# Mutating a nanobody against a Bacteroidales nucleotidyltransferase domain protein

The target is a nucleotidyltransferase domain-containing protein from a Bacteroidales bacterium, and the binder is a 117-residue nanobody.

Target sequence: MNIAIQNLASDLKSRFPEICFAFLFGSSQDGEVREGADIDLAVWLEDPSKRAELIPRIIGVVEAVVPRISCDLTLLNDAGEQLAFEALTGRELFIRDEAMDHYAAWYSLTCREYEDTIAWMKKQLLYRGYEVQWDH

Starting nanobody: DVQLVESGGGVVQPGGSLRLSCVASGYSVSDAWVGWYRQAPGKEREKVAHIDIFGRTNYADSAKGRFTISRDESKNTVYLQMNSLRPEDTAAYYCRAIAPEPDGDYWGQGTLVTVSS

The target's site includes a helical face from M100 to E115, a neighboring stretch from F85 to E92, and loop residue Q29. Numbering runs sequentially along each chain, without an antibody scheme.

All structures and binding changes here come from calculation, not experiment. Each candidate is compared with its parent, the best design so far.

## W33L, H50M and R56I

In the nanobody's CDR1 loop, W33 rests against target M100, Y103 and Y107. In CDR2, H50 hydrogen-bonds to target E92, and R56 to the target backbone at L88, T89 and G90. Can nonpolar replacements serve?

Prediction: Computed binding drops sharply, and the parent stays. No reliable complex emerges, plausibly because a broad ring and several hydrogen bonds disappear together.

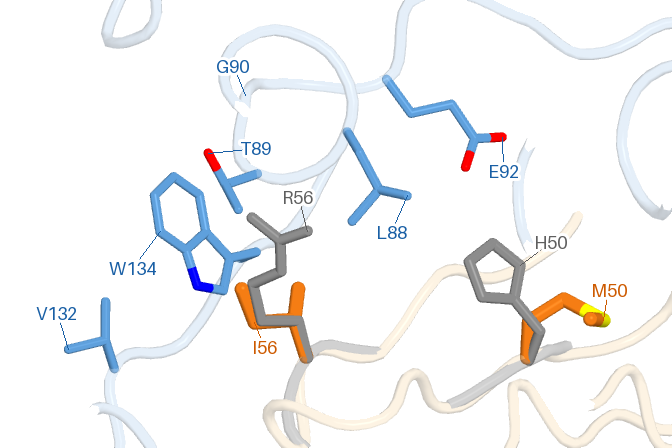
R56I and H50M overlaid on the parent's pose near target T89 and E92, with old side chains gray, new ones orange and target residues blue. Here and below, any dashes link polar atoms that lie close in one sampled model; a bond that most other predictions lack is treated as absent in the text.

## R96K and A99S

In CDR3, R96 lies against target M100 and forms a salt bridge with target D101, while A99's backbone bonds to target S108. What do two conservative swaps do?

Prediction: The calculation disfavors them, so both are dropped. K96 only grazes target M100 and S99 loses the backbone bond, though other contacts form. Lysine's charge may not replace arginine's reach.

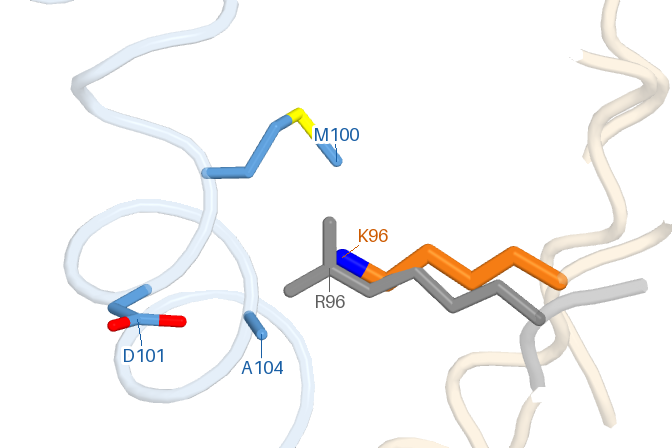
R96K beside target M100, D101 and A104.

## D31Y, R56K and N58K

Binder D31 forms a salt bridge with target K122, R56 bonds to the target backbone, and N58 brushes target E92. How do a tyrosine and two lysines fare?

Prediction: Computed binding holds about level, and the parent stays. Y31 leans on target K122, K56 keeps bonds to target T89 and G90, and K58 reaches target E92 and L93. These gains may offset the lost salt bridge.

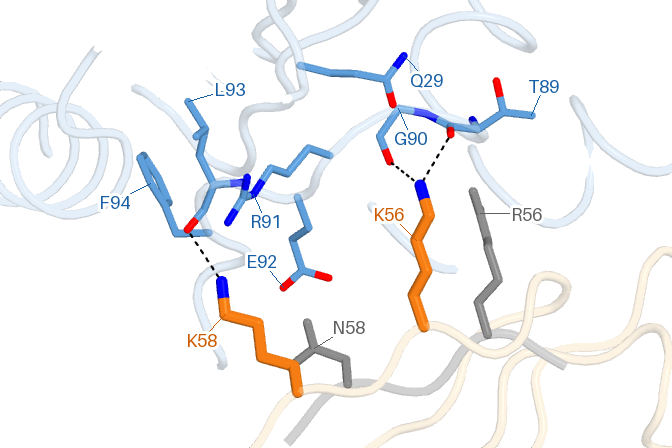
R56K and N58K near target T89, G90, E92 and L93.

## I53G, P100E and E101Q

Binder I53 touches target I118 and makes backbone bonds to target Y107 and K122. P100 sits against target C111 and R112, while E101 makes little contact. What happens with more flexible loops?

Prediction: The candidate is strongly disfavored and set aside. It has no dependable placement, perhaps because adding glycine and removing proline loosens both CDR2 and CDR3.

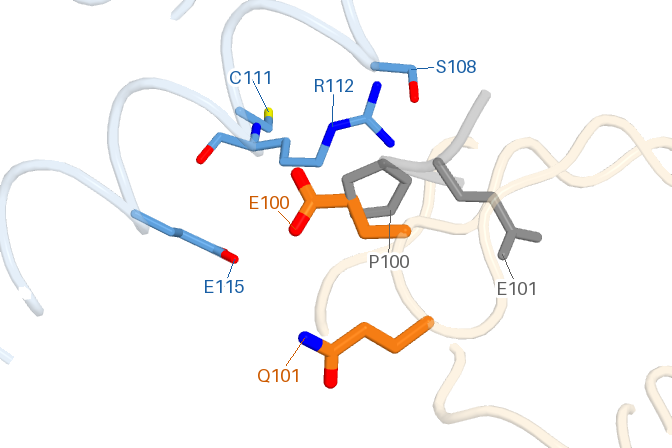
P100E and E101Q near target C111, R112 and E115.

## S28T and E101I

Binder S28 has no steady partner, and E101 skims target S108 and R112. Does changing these marginal positions matter?

Prediction: Computed binding is essentially unchanged, so neither mutation is kept. T28 still lacks a partner and I101 hardly meets the target, while nearby CDR3 gains and losses appear to cancel.

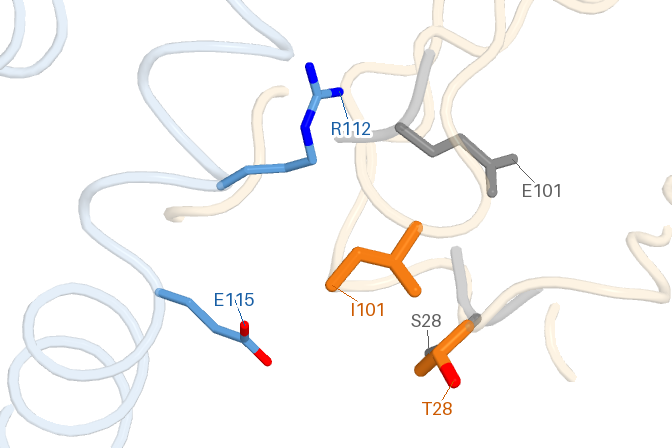
E101I and S28T with target R112 and E115, the parent overlaid on the candidate's pose.

## I53H and A99Y

Binder I53 bonds through its backbone to target Y107 and K122, as A99 does to target S108. Do rings suit these positions?

Prediction: Computed binding goes far down, leaving the parent in place. No convincing complex forms; either ring might crowd a spot where the backbone approaches the target.

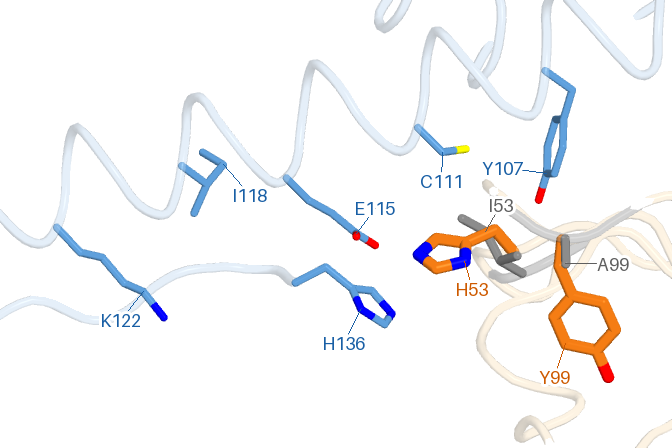
I53H and A99Y near target Y107, C111 and I118.

## N58Y and A99T

Binder N58 scarcely reaches target E92, and A99 holds its backbone bond to target S108. What does extra bulk bring here?

Prediction: The calculation favors this candidate, which becomes the parent. Y58 settles against target E92, T99 keeps the bond, and binder P100 and E101 gain backbone bonds to the target helix. A broader CDR2 contact, a better-seated CDR3, or both could be responsible.

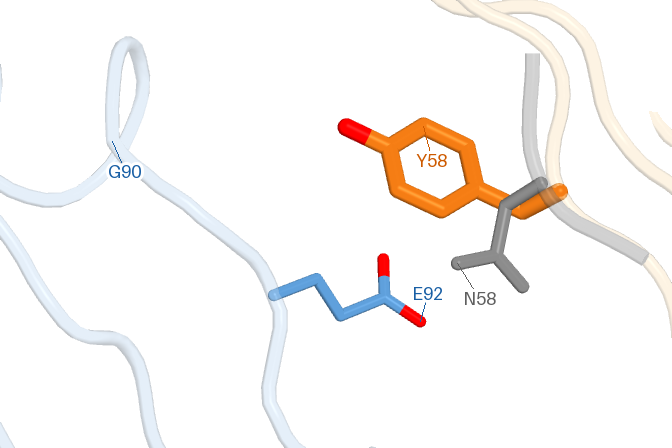
N58Y beside target G90 and E92.

## D52N and G104L

Binder D52 in CDR2 lightly touches target Y107, and G104 in CDR3 just reaches target S108. What if one loses its charge and the other gains a side chain?

Prediction: Computed binding goes down, and the parent stays. N52 remains marginal and L104 finds no lasting partner. Contacts elsewhere both form and break, leaving the cause unclear.

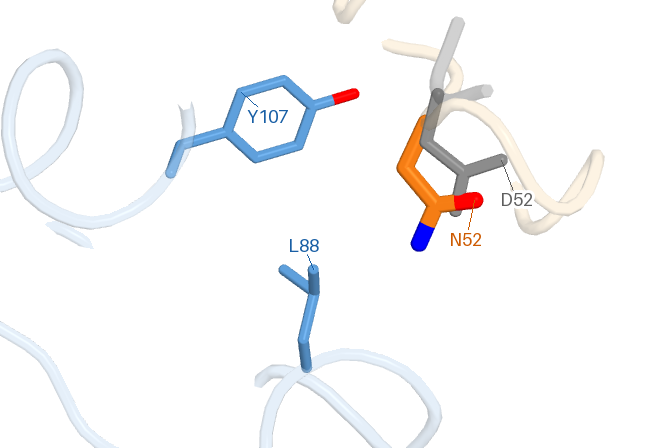
D52N near target L88 and Y107.

## F54S, R56K and E101K

In CDR2, F54 contacts target T89, I118 and M121, and R56 bonds to the target backbone. Binder E101's backbone bonds to target S108 and R112. How do a serine and two lysines compare?

Prediction: Computed binding goes up, and all three mutations carry forward. S54 only grazes target T89, K56 bonds to target Q29 and T89, and K101 keeps the bond to target S108. The nanobody shifts, giving up contacts with target I118 and K122 while gaining backbone bonds to target Y107. The new seating may outweigh the lost ring.

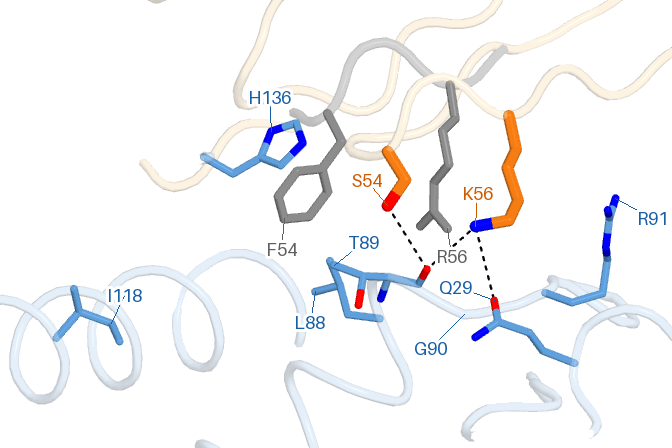
R56K and F54S near target Q29, T89, G90 and I118.

## Y58H and R96I

Binder Y58 now covers target R91 and E92, bonding to the latter's backbone, and R96 rests on target M100. Can shorter side chains do these jobs?

Prediction: The calculation strongly disfavors the pair, which is discarded. Without a trustworthy complex, lost reach at these patches is only a guess.

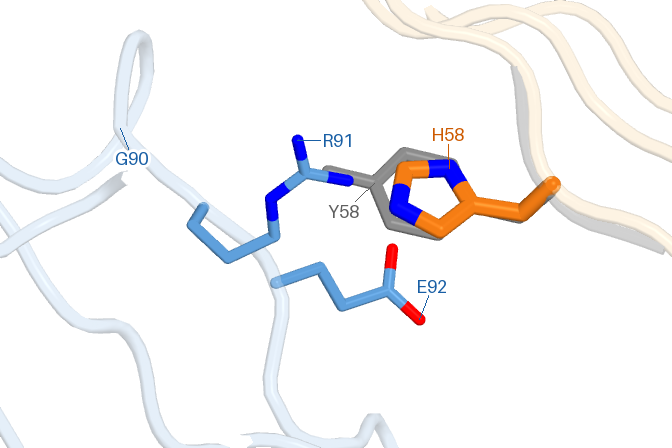
Y58H overlaid on the parent's pose beside target G90, R91 and E92.

## W33M and P102K

Binder W33 spans target M100, Y103 and Y107, and P102 meets target R112. What if flexible chains replace both rings?

Prediction: Computed binding falls steeply, with no settled arrangement, and the parent stays. Both candidates lacking W33 fare this way, suggesting its broad surface matters, though neither changes it alone.

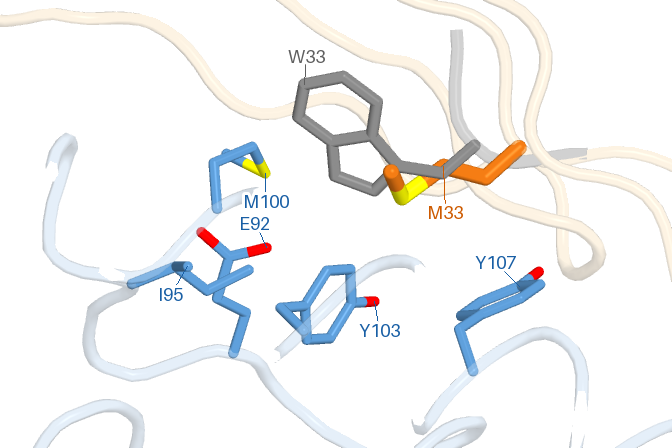
W33M near target M100, Y103 and Y107.

## T99A and K101E

Binder T99 now only brushes target Y107 and S108, and K101's backbone bonds to target S108. What does restoring the starting residues do?

Prediction: The reversal is heavily disfavored, so T99 and K101 remain. Local contacts look alike, and Y58's loss of target R91 hardly explains so large a drop. Charge might contribute, with acidic target E115 nearby.

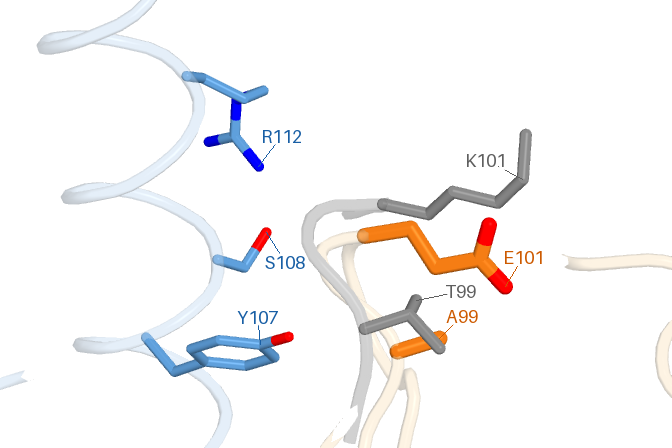
K101E and T99A near target Y107, S108 and R112.

## D31S and I53P

Binder D31's backbone bonds to target Y107, and I53 nestles against target L88, T89 and Y107. How do serine and proline fit?

Prediction: Computed binding goes down sharply, and the parent is retained. No reliable placement appears. Proline restricts the backbone and removes its amide hydrogen, which could distort CDR2.

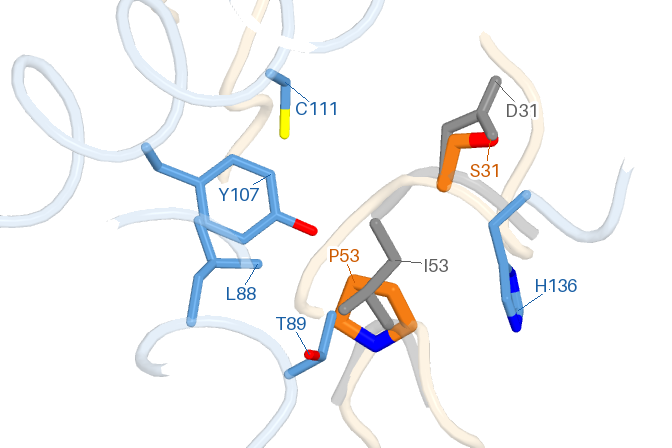
I53P and D31S overlaid on the parent's pose near target L88, T89 and Y107.

## S30V, I98L and P102R

Binder S30 has no stable contact, I98 lies against target Y103, A104 and Y107, and P102 touches target R112. What follows from changing all three?

Prediction: The calculation strongly disfavors them, and none is kept. V30 stays unengaged, L98 keeps the same partners, and D31 loses its bond to target Y107. R102 scarcely meets target R112, so charge repulsion or lost proline stiffness may contribute.

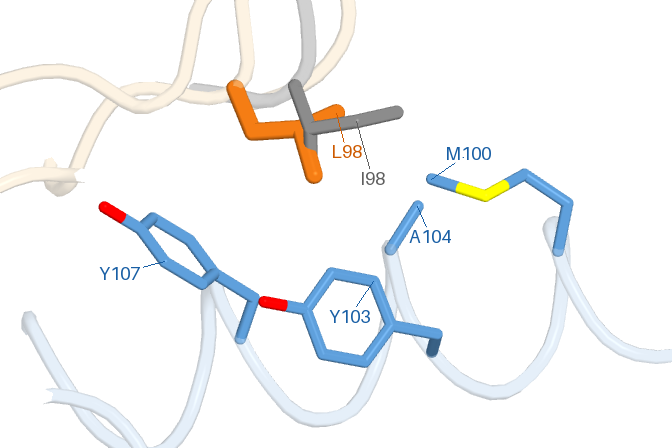
I98L beside target Y103, A104 and Y107.

## P100V and D105L

Binder P100 touches target C111 and makes backbone bonds to target S108 and R112. Also in CDR3, D105 sits near the similarly charged target D101. Do branched nonpolar residues suit these spots?

Prediction: Computed binding goes up, giving a new parent. V100 fits against target Y107, C111 and R112, and L105 against target M100 and A104. Added nonpolar contact and relief of repulsion are likely reasons, though their shares are unknown.

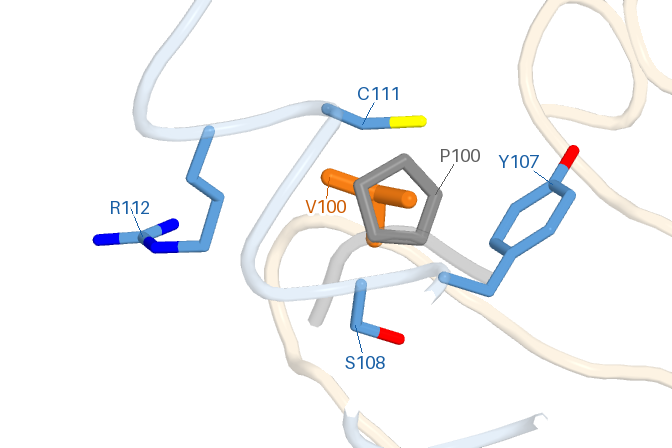
P100V beside target Y107, C111 and R112.

## I53V and D103S

Binder I53 leans on target Y107, while D103 contacts target S108 and forms a salt bridge with target R112. What does trimming both do?

Prediction: Computed binding stays about the same, and the parent stands. V53 contacts target Y107 and C111, and S103 hydrogen-bonds to target R112, apparently an even trade.

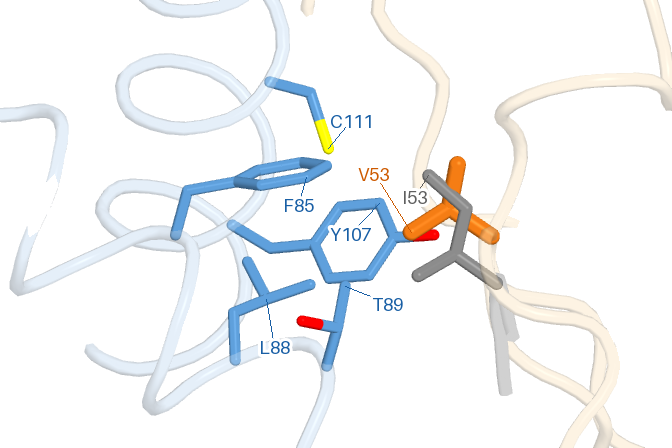
I53V near target L88, Y107 and C111.

## What this target wants from a binder

The best design carries F54S, R56K, N58Y, A99T, P100V, E101K and D105L. Its predicted binding is far better than the starting nanobody's, and its interface is modelled with confidence.

Final nanobody: DVQLVESGGGVVQPGGSLRLSCVASGYSVSDAWVGWYRQAPGKEREKVAHIDISGKTYYADSAKGRFTISRDESKNTVYLQMNSLRPEDTAAYYCRAITVKPDGLYWGQGTLVTVSS

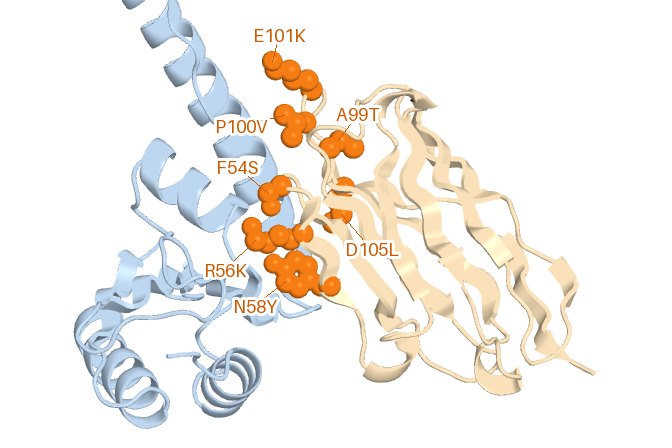
The final complex, with the target pale blue, the nanobody pale orange and mutated side chains as orange spheres.

On the target's helical face, the predictions favor broad nonpolar coverage: an aromatic W33 and branched I53, I98, V100 and L105 around target M100, Y103, A104, Y107 and C111. A long R96 also reaches target M100. Polar contacts border this patch, with binder T99's backbone bonding to target S108, K101 pairing with target E115, and D103 with target R112, although that last salt bridge appears replaceable.

On the neighboring stretch, they favor hydrogen bonding: binder H50 and Y58 to target E92, and a long, basic K56 to target Q29 and T89, alongside a small S54.

The calculation disfavors candidates that shrink binder W33, Y58 or R96, put glycine, histidine or proline at 53, replace P102 with a basic residue, or undo T99 and K101 together. Every candidate combines mutations, so these preferences for individual positions remain inferences.